# Side-chain swaps in a minibinder against a Streptococcus helix-turn-helix regulator

The target was a helix-turn-helix transcriptional regulator from Streptococcus.

Target sequence, possibly a single domain: MKQKVVPLFSVHVLDNVALSAGYGNDIWDEYETKEVFTDREYLYDVATWIDGHSMEPVYQDGEVALIREGGFDYDGAVYAIAWNDQLYIKKVYLEEDGYRLVSINDSYPDKFAPAEDNPRIVGKIVGNFMPIEQ

Starting minibinder: VPSPQQAMIDLLRAIVDFRRRAREVIEARRGRLSEREREELVRQVSAEVLAEMAPEIEAILGPKGFKDFLEFIRANPVRDRAQ

Co-folded model of the target and the binder:
Amino acid sequence: MKQKVVPLFSVHVLDNVALSAGYGNDIWDEYETKEVFTDREYLYDVATWIDGHSMEPVYQDGEVALIREGGFDYDGAVYAIAWNDQLYIKKVYLEEDGYRLVSINDSYPDKFAPAEDNPRIVGKIVGNFMPIEQ
Amino acid sequence: VPSPQQAMIDLLRAIVDFRRRAREVIEARRGRLSEREREELVRQVSAEVLAEMAPEIEAILGPKGFKDFLEFIRANPVRDRAQ
């Protein structure tokens, strides 16, 4: 195979920059899509930023997480899950009375989202990548 | 009035729900189509599902959240490669 330029694929990442960075006067009203690039094509529905270290070493702080539609299908897969007015990216285990949320980084304790709190699977994490500069 | 975090969650869920519904409709209709015909089907279904879901999505997100939703969907068209 001859060497060739590898195309870059754009991914539009949904981010609430105003909340995290305190930009401007309209912190409540600003959502931003940021275009980033990767050397692989992904099939996904929405992309968001990974913020923090709880899913290291598999998911690194500053990576893009790719979310695809789907409800809970099996224990130990990684999901974006909404609970307690927060979005988590965790390994999820179905238990009788809710979900157990497990960090890959074993320095972080498990959390338990009771069914009575109505935790919601947003989707499955189907990929992650560190954006290519530019 | 939702918190900023809840507003983001609602937006993410709206995007996912729209794409799930669009893919369901595409899968039900696709049959044996050429690549060009499939691309046109995807565009047609996306517009149809958007029109169907728009009132409910706007009610959940409010006018500004709905604008953000539309901007995202336009920048990230539905793709039919999940089959």

Nothing here was measured at the bench; structures and binding outcomes alike were computational predictions.

## 1. Arg13→Phe

The Arg13→Phe mutant was predicted to bind better than the starting design. In binder helix 1, Arg13 had rested against target Arg120 and Val122, bringing like charges together. Phenylalanine kept those neighbours and added target Ala82 and Ile121, while binder Arg20 gained a salt bridge to target Glu69. Less repulsion and more nonpolar contact may have helped in this background. The mutant became the incumbent, the design on which the next swaps were made.

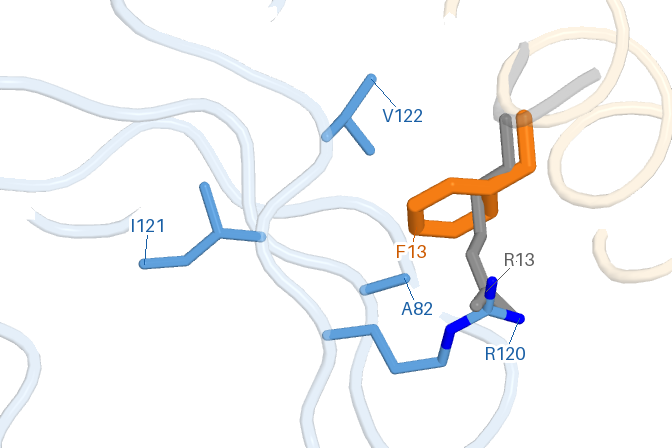
Arg13→Phe, with the old side chain in gray, the new one in orange, and target Ala82, Arg120, Ile121 and Val122 in blue. Only one of the repeated predictions is pictured each time, with dashes for its possible hydrogen bonds; some don't hold up in repeat predictions, and the text doesn't count them.

## 2. Ala7→Ile

The Ala7→Ile mutant was compared with the incumbent, and its computed binding was judged equivalent. Alanine in helix 1 had touched target Tyr31, and the larger isoleucine reached Trp28 as well. The extra aromatic contact brought no evident benefit, so Ala7 stayed.

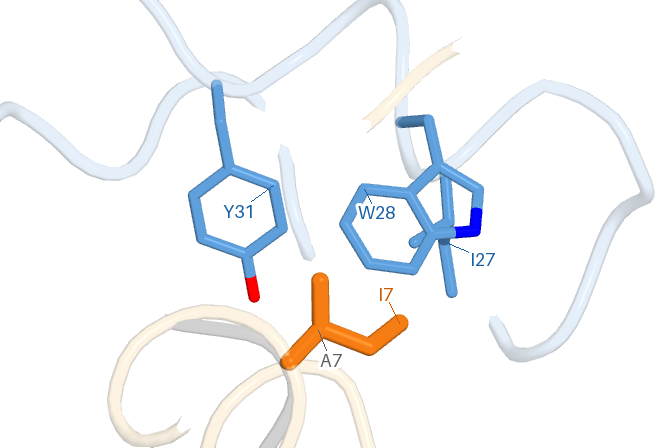
Ala7→Ile beside target Ile27, Trp28 and Tyr31.

## 3. Ile15→Ala

Checked in silico, Ile15→Ala looked like a downgrade. Isoleucine had extended from helix 1 onto Val46 in a target strand, which alanine only grazed. Binder Val16 picked up contact with that valine, but apparently could not replace the nonpolar bulk lost next door. Ile15 was retained.

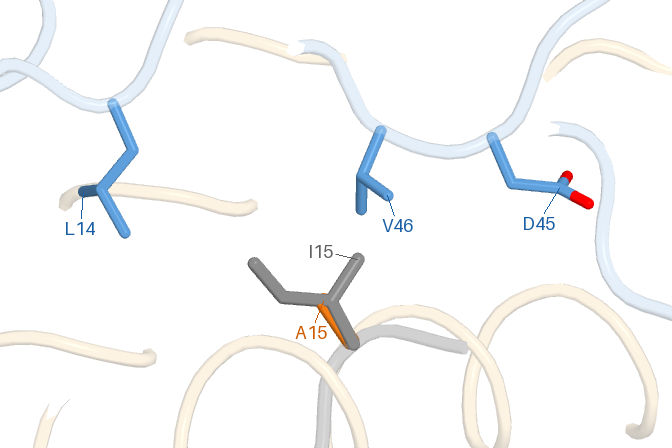
Ile15→Ala with target Leu14, Asp45 and Val46.

## 4. Arg79→Lys

Swapping in lysine for Arg79 was predicted to leave an equally good binder. From the binder's terminal loop, arginine had only skimmed target Glu41, Leu43 and Arg68. Lysine settled against Leu43 and preserved the positive charge, which may be why little changed. The incumbent stood.

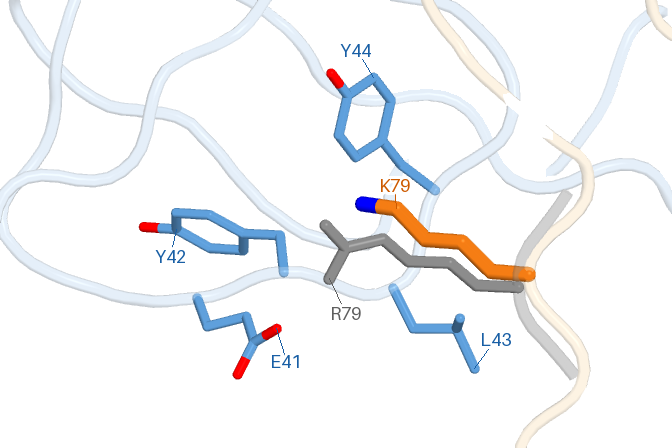
Arg79→Lys near target Glu41, Tyr42, Leu43 and Tyr44.

## 5. Lys64→Gln

With Lys64→Gln, the binder's modelled hold on the target was unchanged. Neither side chain made a lasting target contact from this position in helix 3, so removing the charge had no obvious interaction to disturb. The swap was not kept.

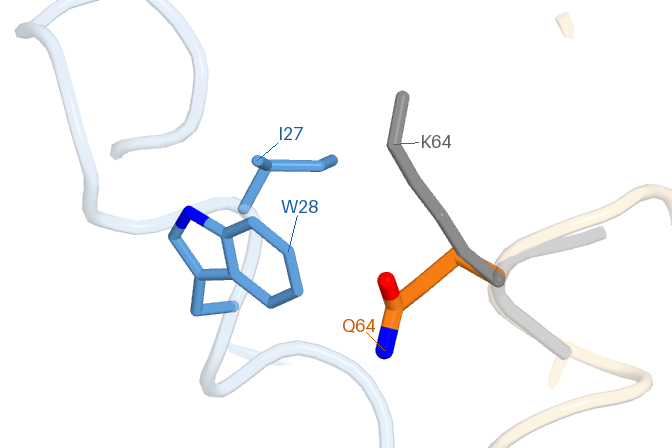
Lys64→Gln with target Ile27 and Trp28.

## 6. Val1→Gln

The Val1→Gln mutant was expected to bind about as well as the incumbent. The binder's first residue had no stable partner on the target in either form. Elsewhere, binder Asp68 lost its contact with target Tyr31 at no apparent cost. Val1 stayed.

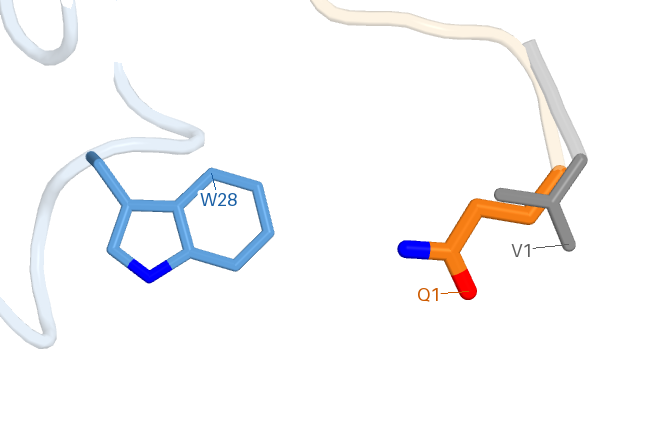
Val1→Gln shown with target Trp28.

## 7. Arg81→Tyr

The Arg81→Tyr mutant was set against the incumbent, and its predicted binding was judged better. Arginine in the terminal loop had merely brushed target Leu43. Tyrosine lay against Leu43 and Arg68 and hydrogen-bonded to target Asp45. A neutral ring with a hydroxyl tip plausibly suited this mixed patch of nonpolar and charged groups.

Binder Arg23 also lost its close approach to the like charge of target Arg68, although the salt bridge from binder Arg20 to target Glu69 disappeared. Tyr81 was carried forward with Phe13.

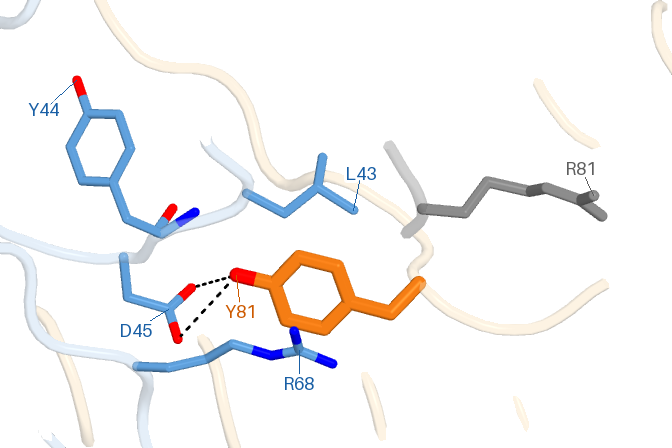
Arg81→Tyr among target Leu43, Tyr44, Asp45 and Arg68.

## 8. Val1→Gln in the Tyr81 background

Checked in silico on the new incumbent, Val1→Gln looked like a wash. Once more, neither valine nor glutamine engaged the target steadily, suggesting that this end of the binder contributed little. The swap was set aside.

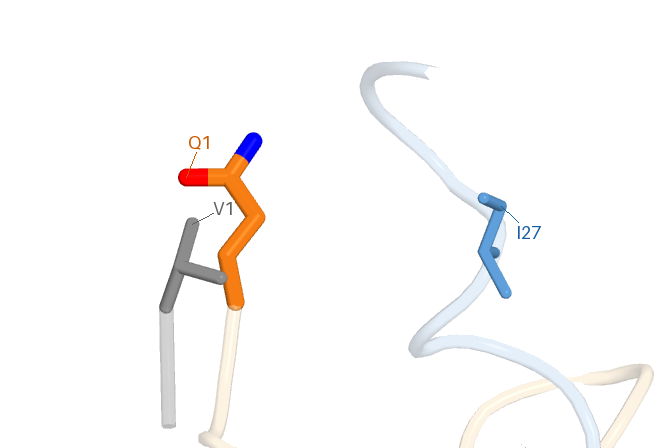
Val1→Gln shown with target Ile27.

## 9. Lys64→Arg

The Lys64→Arg swap left a binder of about the same predicted strength. In this incumbent, the helix 3 lysine leaned on target Trp28 and Asp29, whereas arginine found no regular partner. Those lysine contacts therefore seemed dispensable, but with nothing gained, Lys64 remained.

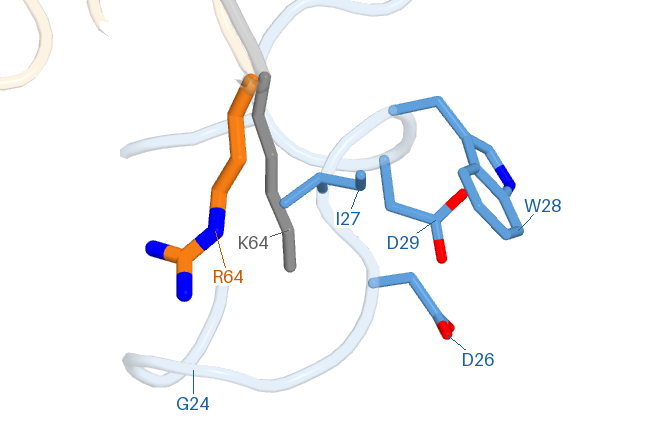
Lys64→Arg near target Asp26, Ile27, Trp28 and Asp29.

## 10. Arg19→Asn

With Arg19→Asn, the computed grip on the target stayed about the same. Arginine in helix 1 had formed a salt bridge with target Asp45 and a hydrogen bond to its backbone. Asparagine gave up the charge pairing but still touched and hydrogen-bonded to Asp45, so a neutral polar partner appeared sufficient. The incumbent kept Arg19.

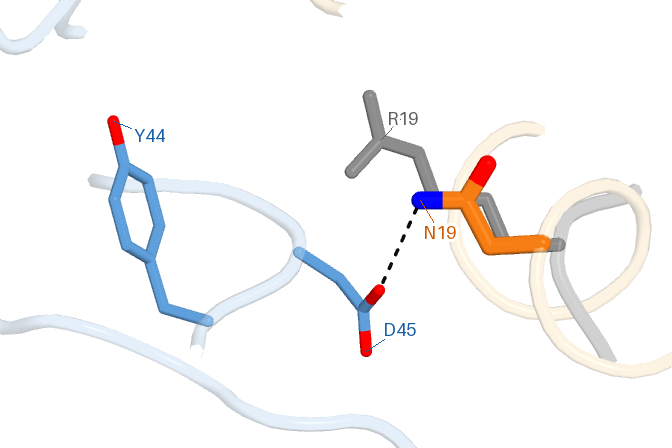
Arg19→Asn beside target Tyr44 and Asp45.

## 11. Phe72→Leu

The Phe72→Leu mutant was predicted to bind the target better. Phenylalanine in helix 3 had contacted target His12, Leu14 and Val46; leucine sat against Leu14 and Thr33. Nearby, binder Asn76 traded its hydrogen bond with target His12 for one to the backbone of target Tyr44. Farther off, binder Gln5 gained a hydrogen bond to target Asn16, and binder Met8 reached target Leu87.

A somewhat smaller but still substantial hydrophobic side chain may have let the binder seat itself more comfortably on the target's strands. Leu72 joined the incumbent.

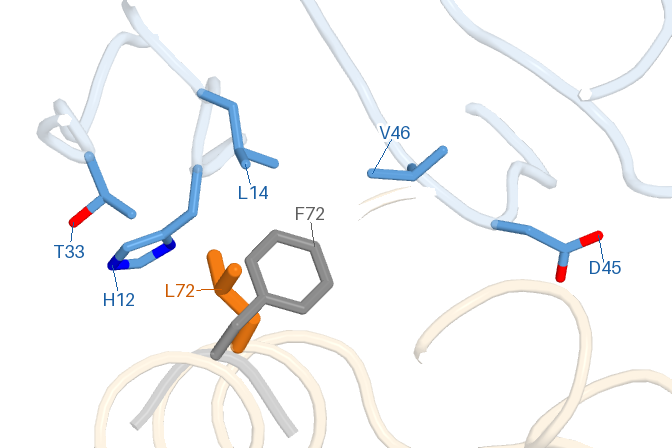
Phe72→Leu with target His12, Leu14, Thr33 and Val46.

## 12. Met8→Gln

The Met8→Gln mutant was weighed against the incumbent, and its modelled binding came out equivalent. Methionine in helix 1 had spanned target Leu14, Asn16, Tyr31 and Leu87, of which glutamine kept only Leu14. New contacts from binder Pro4 to target Ile27 and from binder Lys64 to target Asp29 may have offset the loss. Met8 stayed.

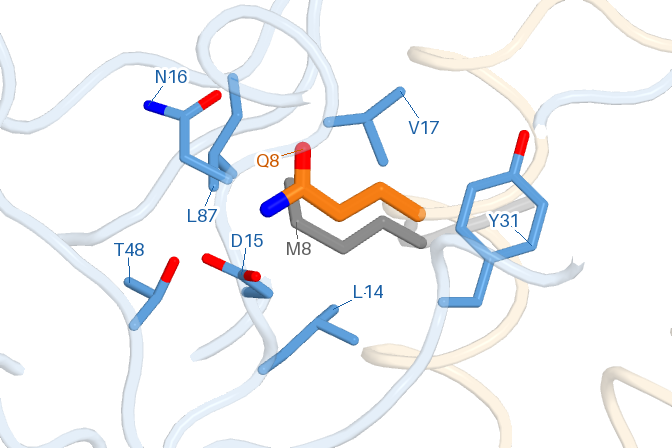
Met8→Gln among target Leu14, Asn16, Tyr31 and Leu87.

## 13. Arg43→Ala

In silico, Arg43→Ala looked like neither an upgrade nor a downgrade. This position in binder helix 2 lay away from the target with either side chain. The hydrogen bond between binder Tyr81 and target Asp45 dropped out without an evident penalty. The swap was not adopted.

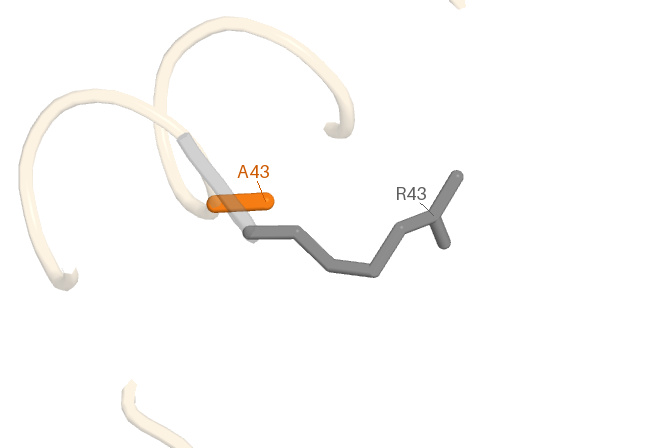
Arg43→Ala, with no target residue near enough to be drawn.

## 14. Phe13→Arg

Swapping back with Phe13→Arg was predicted to leave an equally good binder. Arginine lost the ring's contacts with target Ala82, Ile121 and Val122 and again sat near the positive charge of target Arg120. Binder Ile9, also in helix 1, gained contact with target Leu87.

The contacts did not explain why undoing the first swap cost so little. The advantage of phenylalanine may have depended on the rest of the binder, which now carried Leu72 and Tyr81. Phe13 remained in the incumbent.

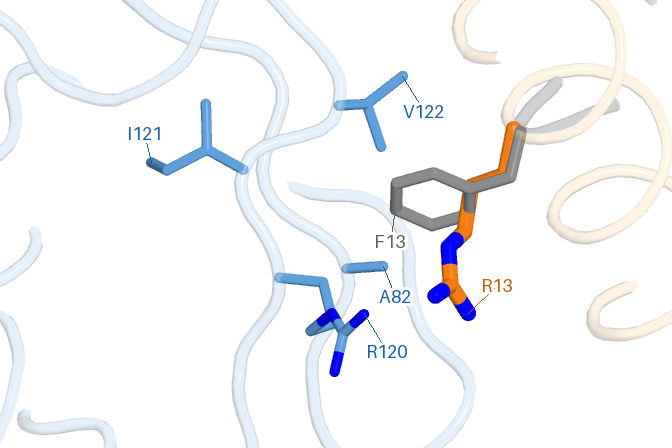
Phe13→Arg beside target Ala82, Arg120, Ile121 and Val122.

## 15. Gln5→Ser

With Gln5→Ser, the predicted hold on the target was unchanged. Early in helix 1, glutamine had hydrogen-bonded to target Asn16, while serine bonded to the backbone of target Glu30. Binder Pro4 gained contact with target Leu87 as binder Met8 lost it. One set of interactions seemed to substitute for another, and Gln5 was kept.

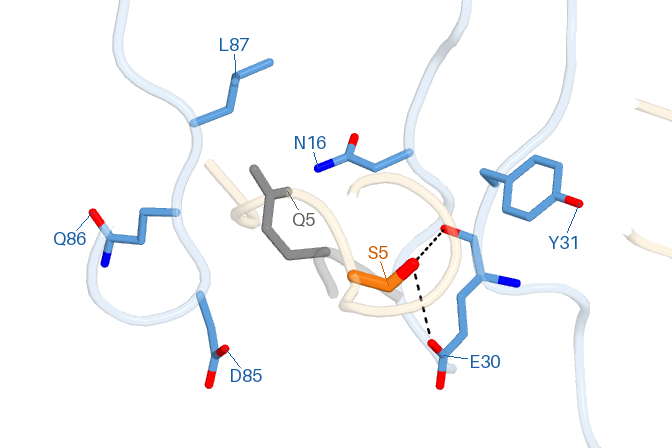
Gln5→Ser with target Asn16, Glu30, Gln86 and Leu87.

## 16. Asn76→Gly

The Asn76→Gly mutant was expected to bind worse than the incumbent. In the loop after helix 3, asparagine had rested on target Tyr44 and hydrogen-bonded to its backbone. Glycine made no lasting contact, and the hydrogen bonds from binder Tyr81 to target Asp45 and from binder Gln5 to target Asn16 also vanished. Removing a polar anchor while adding backbone flexibility probably unsettled the loop. Asn76 was retained.

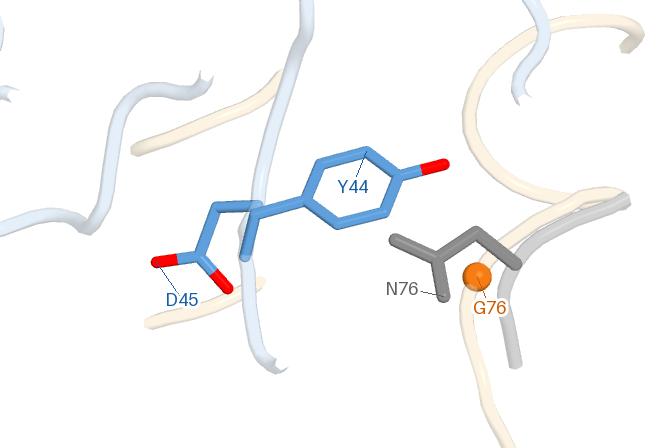
Asn76→Gly next to target Tyr44 and Asp45.

## 17. Leu72→Thr

The Leu72→Thr mutant was compared with the incumbent, and its computed binding was judged worse. Threonine kept the contact with target Thr33 but no longer reached target Leu14, and binder Arg19 lost its salt bridge to target Asp45.

Threonine is shorter and more polar than leucine, and its branching near the backbone is less suited to a helix. Together with the phenylalanine result, this suggested that the helix 3 site preferred a nonpolar side chain of intermediate size. Leu72 stayed.

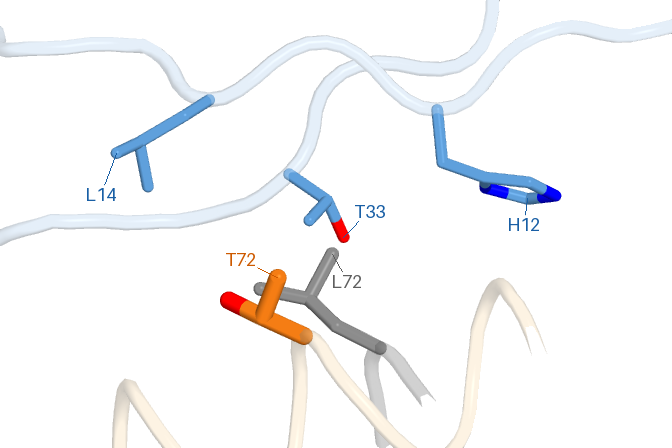
Leu72→Thr with target His12, Leu14 and Thr33.

## 18. Leu11→Ser

Checked in silico, Leu11→Ser looked like a wash. Leucine in helix 1 had touched target Leu14 and Tyr31, and serine kept only Tyr31. Binder Arg79 gained contact with target Leu43, but the contacts gave no clear reason why a small polar residue was tolerated here. The incumbent kept Leu11.

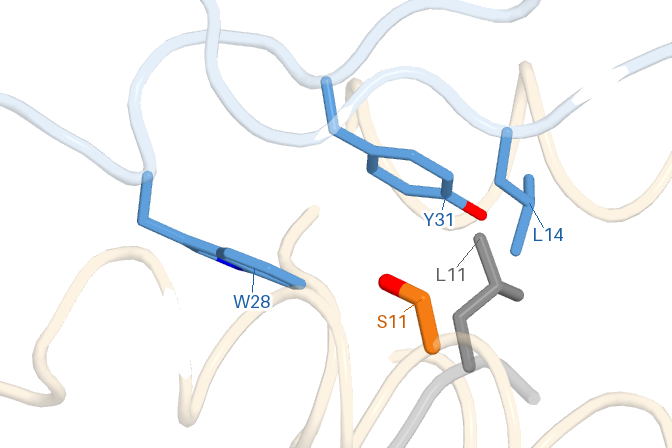
Leu11→Ser near target Leu14, Trp28 and Tyr31.

## 19. Asp68→Leu

The Asp68→Leu swap was predicted to make a far stronger binder. Aspartate in helix 3 had touched and hydrogen-bonded to target Tyr31. Leucine instead nestled against target Leu14, Trp28 and Glu32. Target Tyr31 found a new hydrogen-bond partner in the backbone of binder Pro4, which also came to rest on it and on target Ile27.

A carboxylate is costly to strip of water beside nonpolar groups, whereas leucine benefits from being buried among them. That difference likely outweighed the contacts lost along helix 1. This mutant became the incumbent.

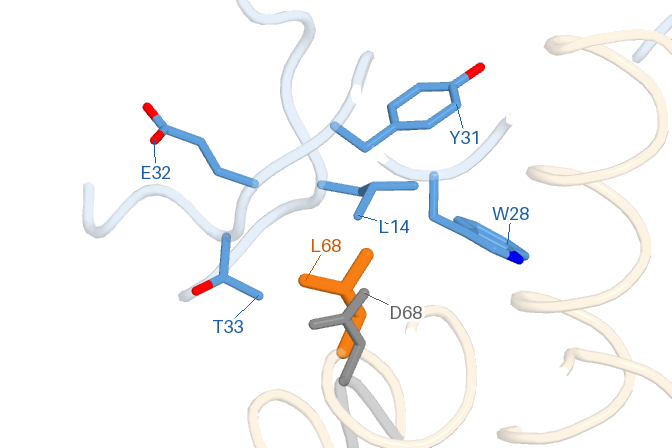
Asp68→Leu among target Leu14, Trp28, Tyr31, Glu32 and Thr33.

## The resulting design

The best design of the series carried Arg13→Phe, Asp68→Leu, Phe72→Leu and Arg81→Tyr. It was predicted to bind far better than the start, and its interface was modelled with confidence.

Final sequence: VPSPQQAMIDLLFAIVDFRRRAREVIEARRGRLSEREREELVRQVSAEVLAEMAPEIEAILGPKGFKLFLELIRANPVRDYAQ

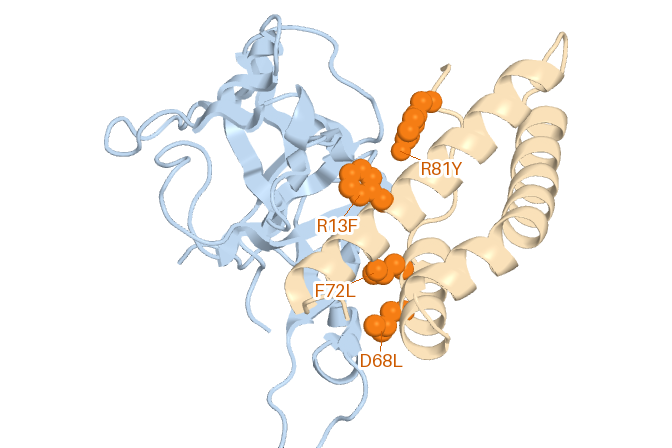
The final complex, with the target in pale blue, the binder in pale orange and the side chains that differ from the start as orange spheres.

## What the predictions favored

The predictions favored nonpolar side chains over the target surface around Leu14, Trp28, Thr33 and Val46. Leucine in place of aspartate at binder position 68 gave the largest gain. Position 72 did better with leucine than with phenylalanine or threonine, and position 15 did better with the reach of isoleucine than with alanine. Phenylalanine at position 13, facing target Arg120, was a less certain preference, helpful at first but level with arginine later.

Along target Leu43 to Asp45, the models favored loop residues that combined close contact with hydrogen bonding, namely binder Asn76 and Tyr81. The swaps tried at binder positions 1, 5, 7, 8, 11, 19, 43, 64 and 79 made little predicted difference, even though several of those residues touched the target. The choices to avoid, by these predictions, were aspartate at binder position 68, alanine at 15, a bulky ring or short polar side chain at 72, glycine at 76 and arginine at 81.